# Antibody Fv recognition of the chaperone NapD

The target is the chaperone NapD from Hyphomicrobiales.

Target sequence: MNATVHIASLLVHARAEAISQVERNLLAIDGAEIAHSDEQGRLIVTLETANEAEIVQALTDIQLLTGVVSASLVYHQTDGAPEAAPTSLQGDIK

Starting Fv, numbered sequentially along each chain: VH: QVQLQQSGPRLVRPSQTLSLTCAISGDSVSSSNVIWNWIRQSPSRGLEWLGYTAYISRWSNDYAVSVKSRITVNPDTSRNQFTLQLNSVTPEDTALYYCARQSGGVGFAYWGQGTLVTVSS VL: QSALTQPASVSGSPGQSITISCTGTSSDVALIRSVSWYQQHPDKAPKVLLYYRGRRASGVSSRFSGSKSGNTASLTISGLQAEDQADYHCSSLADFLRFVFGGGTKLTVL

A model of the two together, with the target as the first chain:
């Protein structure tokens, strides 16, 4: 089965004066959506990609955006084809 | 299927406010993570992005530096549309104005039909 | 002044391949990661061809392809056809202050 989807969540912190610009730039990244954004520049971004390399590539692109103070991966899951040892952050958070 | 239909005047006098409307079908102006843009085109300047409105946990806006002091882009959820207001126009604002939808990293995939606005006395 | 430079015009014959360049003019453009390409026929709105790292938009022929080397992105049209005669625009997120377009390239098919 070939339809593997990688889903990741990122915690992104933008400078307060750059929030709108960072949001626009985030939404230019294929597979990225903003799940949360507040006036303090705290954003939660989800990525849906075809493979793990695209997650790393998108995270790097986000970290380099002007106005981004930090971006980090806080959750990664695959959906579809089995992996050798698939895990869910849901199981880790209990 | 998403469609964007523009309306507004084609002639505006200098110093007045240019107002254009973009009506949306097949989507909602309040759809999360969808950016609703205004872009204009002239022979001398080519394509020029002006600004947007978007719902991203809250309503968000940004505008091009060249027009930032004069521009407002607003959603209208009850009529499912968004508007451009550009104050204090001069003949240099004469252009073909487009609204455009941006989502999913695809850039500007859906465009309105364009409105040619002439600013002259 | 546009931060993205395109040639004003290019031409080619049916069946040939042609390439249109889009070059950044400042250090901000050296970080171009999401270059998009648009085709615009006379009296029509632009149509997206390529986006994010060279992906083709839905319904776009595989004759259109994109590449990037250093500070230059390129659109290549293979098997040139008469209907490819149009204006072509690149765009990028050069910095967080603005979304920018290149000056446009008029393609003539002879």

Every structure and binding outcome described here is a computational prediction, not a measurement.

## The interface margins and light-chain R33

The starting Fv serves as the working design, against which variants are compared. The first design combines heavy-chain S32G with light-chain F99V. The serine, in CDR-H1, has no persistent contact with the target, while the phenylalanine, in CDR-L3, grazes target R24. In the prediction, this variant behaves as a severely compromised binder and is set aside. No reliable bound arrangement emerges. Such slight original contacts do not explain the loss, although either residue may help shape its loop.

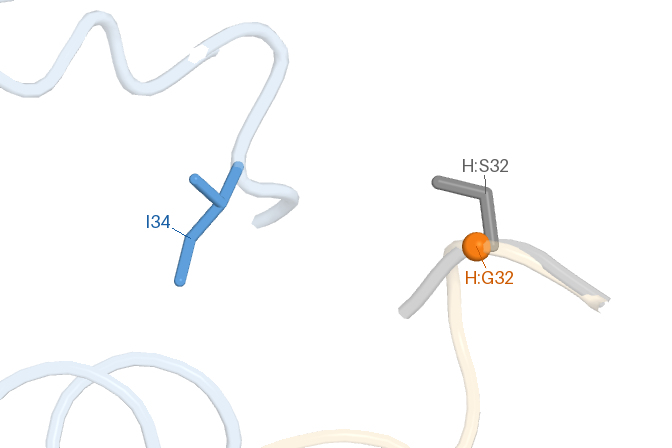
Heavy-chain S32G near target I34, overlaid on the earlier pose, with the old side chain gray, the new residue orange and the target blue. Throughout, dashed lines are the polar contacts of just the one model drawn; the text counts only contacts that most of the models share.

The next design carries heavy-chain Q102L with light-chain R33N and F99Y. The CDR-H3 glutamine and CDR-L3 phenylalanine only brush target R24, whereas the CDR-L1 arginine lies against target D61 and forms a salt bridge with it. The mutant is classed as strongly affinity-reducing in the computation and is dropped. Without a dependable model of the complex, the loss cannot be traced to a particular contact or substitution.

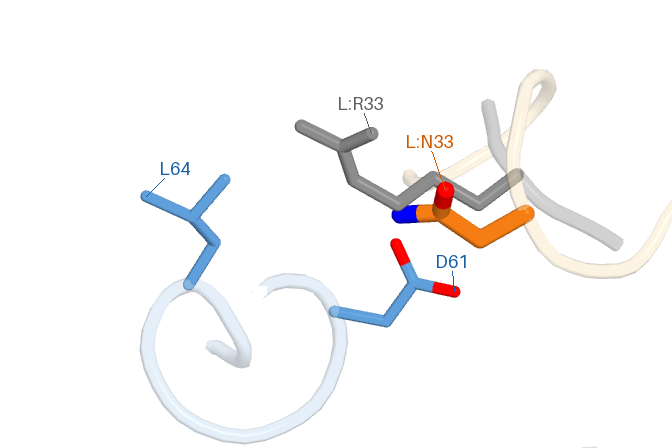
Light-chain R33N, overlaid on the earlier pose, with target D61 and L64.

Light-chain R33K alone replaces that partner of target D61 with another positive residue. The prediction: essentially no change in binding, so the working design keeps its arginine. The lysine loses the salt bridge and just reaches target L64, while light-chain Y51 gains a hydrogen bond to target D30. This bridge appears dispensable, perhaps because light-chain R53 also pairs with target D61, or because the new hydrogen bond compensates.

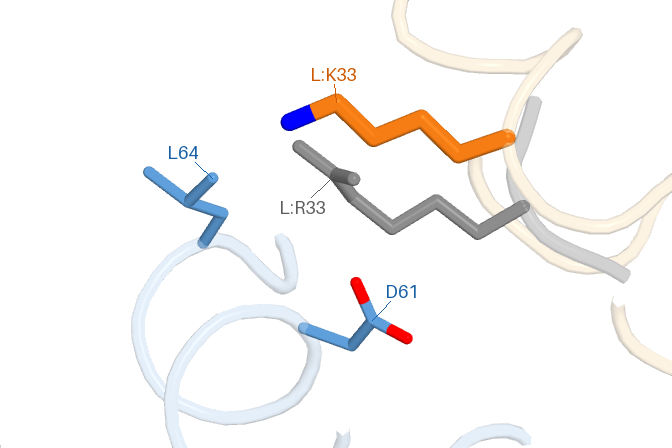
Light-chain R33K beside target D61 and L64.

## Contacts around target I34 and D30

Heavy-chain I56L and S60M both alter CDR-H2. The isoleucine rests against target E23, L27 and I34, and the serine hydrogen-bonds to target S20 and E23. The pair is expected to weaken binding greatly and is not kept. The variant cannot be placed on the target with confidence. Leucine branches differently from isoleucine, and methionine replaces a small hydroxyl-bearing side chain with a long nonpolar one, so either could spoil the fit.

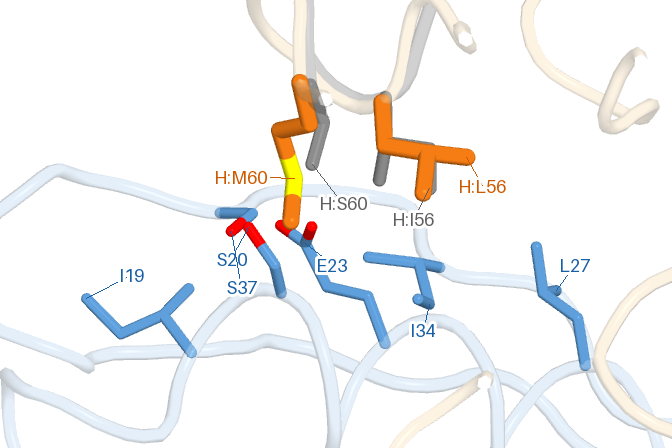
Heavy-chain I56L and S60M, overlaid on the earlier pose, with target S20, E23, L27 and I34.

Another design pairs heavy-chain N33S with light-chain Y51K. The CDR-H1 asparagine contacts target L27 and I34 and hydrogen-bonds to the latter's backbone, while the framework tyrosine leans on target D30. On evaluation, this binder is predicted to bind more weakly than the working design, which stands. Its bound position is uncertain. Serine may be too short to reach the target backbone, or lysine may be a poor substitute for the ring despite the nearby negative charge.

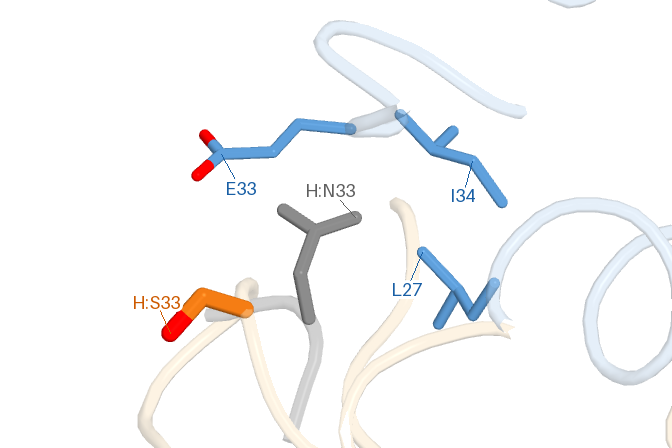
Heavy-chain N33S, overlaid on the earlier pose, with target L27, E33 and I34.

Heavy-chain I56R changes only the isoleucine that meets target E23, L27 and I34. Modelling suggests much poorer binding to the target, and isoleucine stays. No trustworthy complex results. Arginine could in principle pair with target E23, but the neighboring hydrophobic surface probably prefers a compact, nonpolar side chain to a long, charged one.

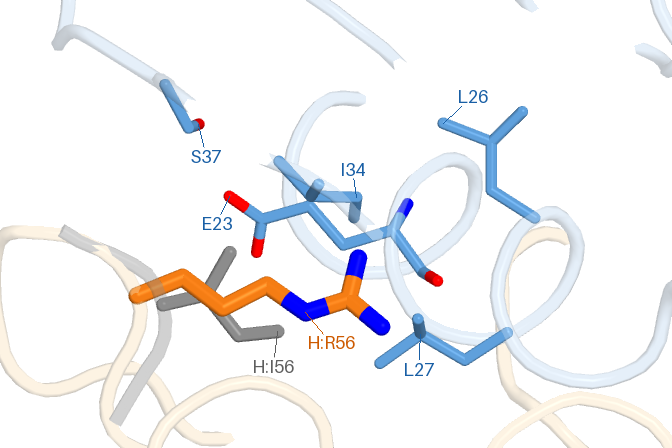
Heavy-chain I56R, overlaid on the earlier pose, with target E23, L27 and I34.

Light-chain Y52N replaces a CDR-L2 tyrosine that covers target I29 and D30 and hydrogen-bonds to target D61. The modelled variant behaves as a badly compromised binder and is discarded. It has no well-defined binding position. Asparagine can also form hydrogen bonds, but it probably lacks the surface and reach to engage the target's loop and the adjacent helix together.

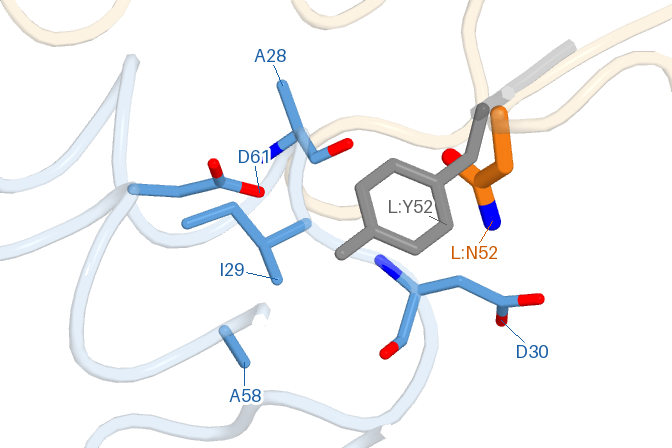
Light-chain Y52N, overlaid on the earlier pose, with target I29, D30 and D61.

## The loops along target S20 to I34

Heavy-chain G104P comes together with light-chain R33L. The CDR-H3 glycine skims target L27, D30 and G31, and the arginine forms the salt bridge to target D61. The predicted classification is affinity-reducing, and neither substitution is retained. The complex is too uncertain to read contacts from. Since the lysine variant gives up the same bridge at no evident cost, proline's backbone restriction is a plausible cause, though an effect of the leucine cannot be excluded.

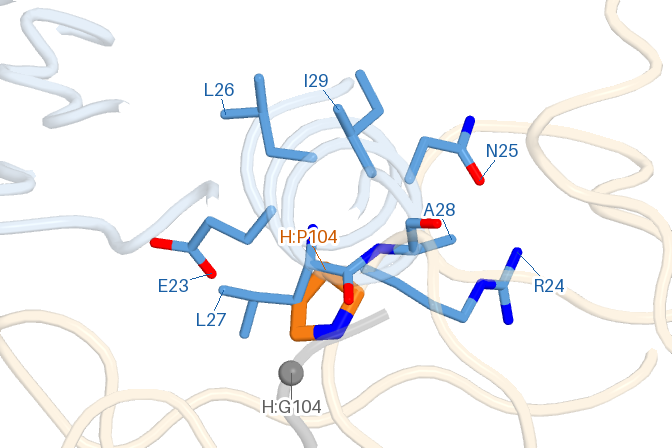
Heavy-chain G104P, overlaid on the earlier pose, with target residues E23 through I29.

The next design joins heavy-chain A54F to light-chain R98G. The CDR-H2 alanine makes no lasting target contact, and the CDR-L3 arginine lies just within reach of target R24. The prediction: a far better binder, which becomes the working design.

Heavy-chain F54 now lies against target S20 and E23. Light-chain G98 remains marginal to target R24, but light-chain L93 gains contact with that arginine, and light-chain D95 meets and hydrogen-bonds to target T66. There are losses too: heavy-chain Y52 gives up its hydrogen bond to the target S20 backbone, heavy-chain S60 its bond to target E23, and heavy-chain S57 its packing against target S37. The ring may fill a gap over the helix, while glycine may ease charge repulsion near target R24 or let CDR-L3 settle. Neither substitution can be credited separately.

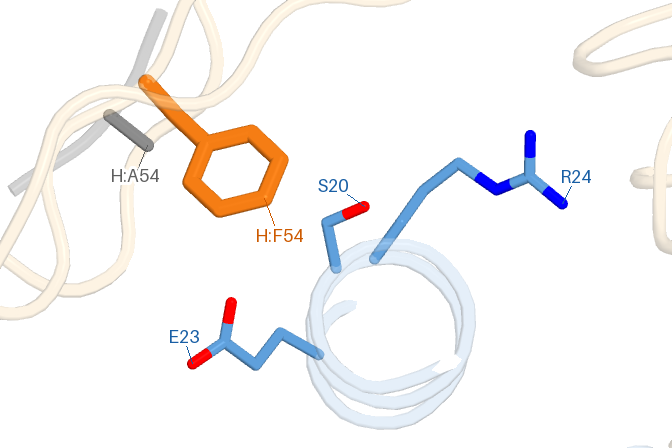
Heavy-chain A54F beside target S20, E23 and R24.

Heavy-chain G104L and light-chain I32G are made on this new background. The glycine lightly contacts target L27, D30 and G31, whereas the CDR-L1 isoleucine has no stable target partner. The substitutions are expected to weaken binding sharply and are left behind. The Fv adopts a different pose, with heavy-chain L104 against target S9 and light-chain G32 still unengaged. Leucine may be too bulky for the original site, or glycine may loosen CDR-L1.

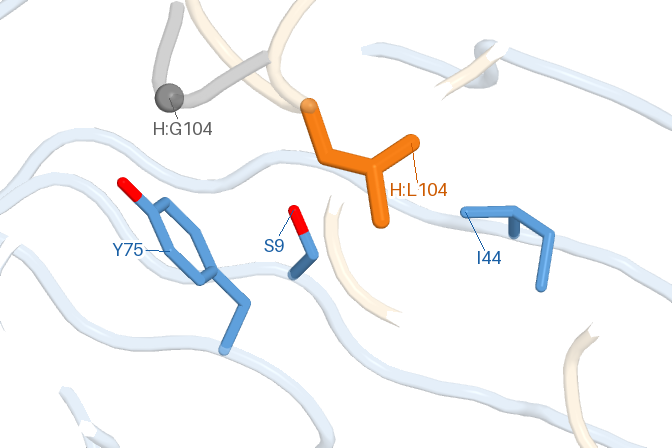
Heavy-chain G104L with target S9, I44 and Y75, the earlier binder overlaid on the new pose.

Heavy-chain N33L replaces the asparagine that, in the working design, contacts target L27 and E33 and hydrogen-bonds to the target I34 backbone. Once evaluated, this variant is predicted to bind more weakly, so asparagine remains. The leucine holds no consistent target contact. It is similar in size but lacks the amide, which suggests that polar chemistry matters here.

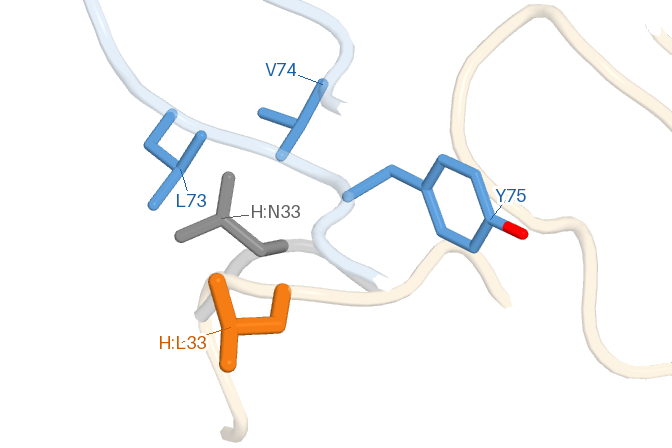
Heavy-chain N33L with target L73, V74 and Y75, the earlier binder overlaid on the new pose.

Heavy-chain N33H puts a polar ring in place of the same backbone-binding asparagine. Computation suggests poorer binding to the target, and the working design is unchanged. Histidine keeps the contact with target E33 but loses both target L27 and the hydrogen bond. Taken with the serine and leucine variants, this implies that the site favors asparagine's particular length and bonding geometry over polarity alone.

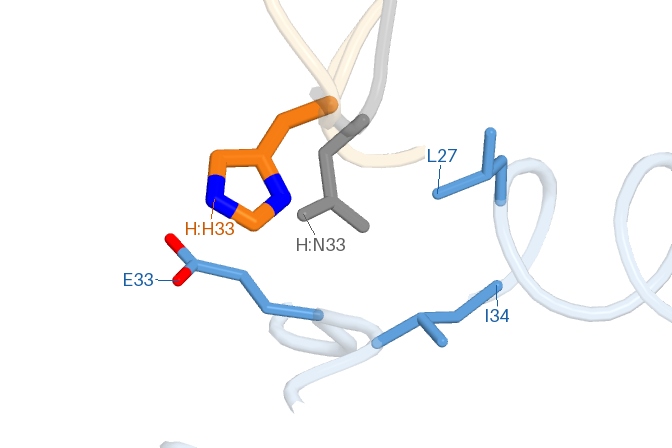
Heavy-chain N33H beside target L27, E33 and I34.

## The light-chain face around target D30 and D61

Light-chain Y51M exchanges the framework tyrosine resting on target D30 for a flexible, nonpolar residue. The variant behaves in the model as a heavily compromised binder and is not adopted. Methionine finds no regular target contact, and light-chain R55 loses its salt bridge to target E54. The tyrosine may both supply a contact surface and organize neighboring CDR-L2, a reading consistent with the earlier design containing lysine here.

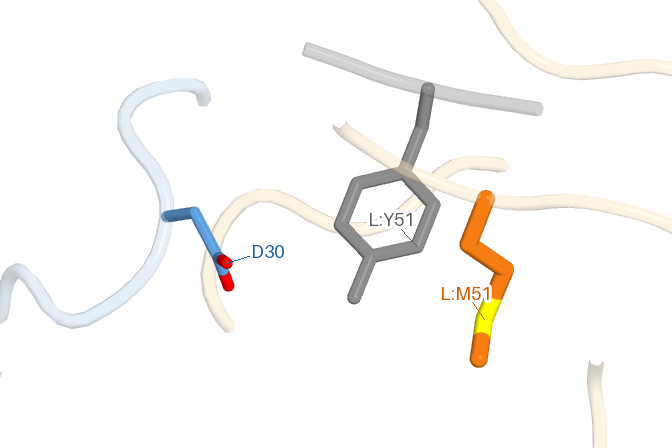
Light-chain Y51M beside target D30.

Another design combines heavy-chain G104S with light-chain I32L and R55K. The glycine grazes target L27, D30 and G31, and the isoleucine has no sustained contact. The CDR-L2 arginine lies against target D30 and forms salt bridges to target D30 and E54. The mutant's computed classification is affinity-enhancing, and all three substitutions enter the working design.

Lysine preserves the arginine's contacts, leucine remains unengaged, and serine brushes target L27, I29, G31, A32 and E33. These modest differences do not clearly explain the gain or single out its source. A small polar residue may fit CDR-H3 more readily than proline or leucine, but each of those designs also carries another change.

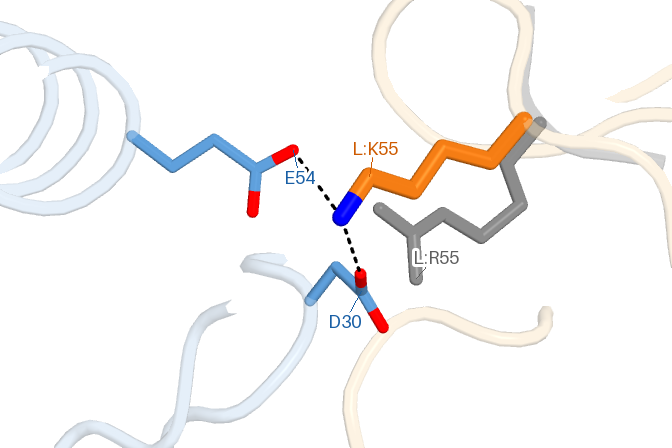
Light-chain R55K beside target D30 and E54.

Heavy-chain Y52E is next combined with light-chain Y52M and L93E. The heavy-chain tyrosine, in CDR-H2, contacts target R24, and the CDR-L3 leucine contacts target R24 and N25. The light-chain tyrosine covers target I29 and D30 and hydrogen-bonds to target D61. The prediction: a worse binder, which is not carried forward.

Both glutamates form salt bridges to target R24, with heavy-chain E52 still lying against it and light-chain E93 meeting target A28. Methionine retains contact with target I29 and D30 but loses the hydrogen bond, and light-chain A94 loses its backbone hydrogen bond to target R24. The added bridges may not repay these losses and the cost of stripping water from the new charges.

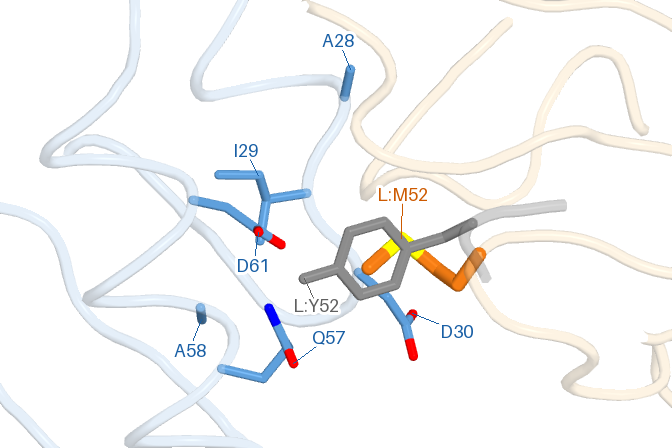
Light-chain Y52M beside target I29, D30 and D61.

Light-chain S34F replaces a CDR-L1 serine that only just reaches target A28. The substitution is expected to improve binding and joins the working design. Phenylalanine nestles against target A28, I29, D61 and L65. Its ring probably buries a largely nonpolar patch between the target's helices that serine is too small to cover.

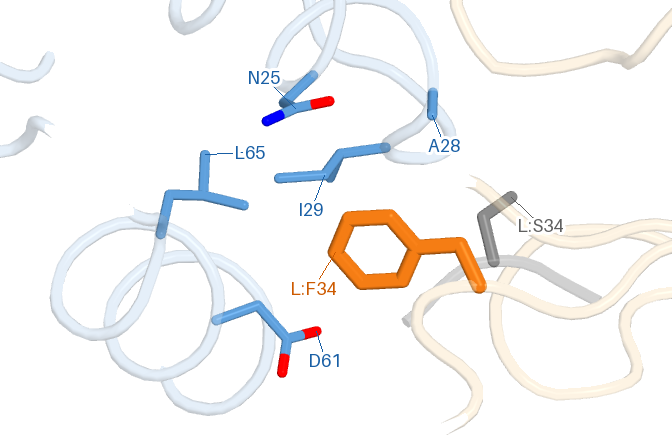
Light-chain S34F among target A28, I29, D61 and L65.

## The assembled interface

The best design overall carries heavy-chain A54F and G104S with light-chain I32L, S34F, R55K and R98G. It is predicted to bind far better than the starting Fv, and its interface is modelled with confidence.

Final sequence: VH: QVQLQQSGPRLVRPSQTLSLTCAISGDSVSSSNVIWNWIRQSPSRGLEWLGYTFYISRWSNDYAVSVKSRITVNPDTSRNQFTLQLNSVTPEDTALYYCARQSSGVGFAYWGQGTLVTVSS VL: QSALTQPASVSGSPGQSITISCTGTSSDVALLRFVSWYQQHPDKAPKVLLYYRGKRASGVSSRFSGSKSGNTASLTISGLQAEDQADYHCSSLADFLGFVFGGGTKLTVL

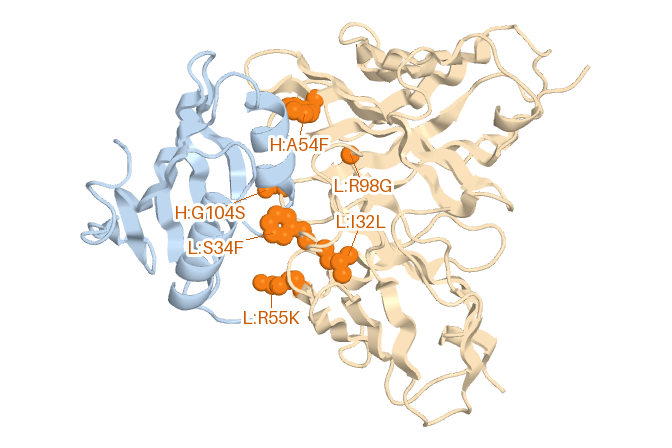
The final complex, with the target pale blue, the binder pale orange and the side chains that differ from the start as orange spheres.

On the heavy chain, the predictions favor asparagine at position 33 to bond with the target I34 backbone, and nonpolar isoleucine at 56 to lie against target E23 and I34. Phenylalanine at heavy-chain 54 covers target S20 and E23, and serine at heavy-chain 104 hydrogen-bonds to the target A32 backbone in the final model. These last two, like glycine at light-chain 98, are supported only in combination with other substitutions. Target R24 sits among heavy-chain I35 and Y52 and light-chain L93 and F99, with heavy-chain D62 supplying the countercharge.

On the light chain, the predictions favor aromatic side chains: phenylalanine at 34 over the nonpolar patch, and tyrosines at 51 and 52 that combine packing with hydrogen bonds to target D30 and D61. Either arginine or lysine at light-chain 55 can pair with target D30, while the salt bridge from light-chain 33 appears optional.

The predictions disfavor replacing those tyrosines or heavy-chain N33, and placing arginine at heavy-chain 56. With less certainty, they also argue against proline or a bulky residue at heavy-chain 104, and against trading aromatic and nonpolar neighbors of target R24 for extra negative charge.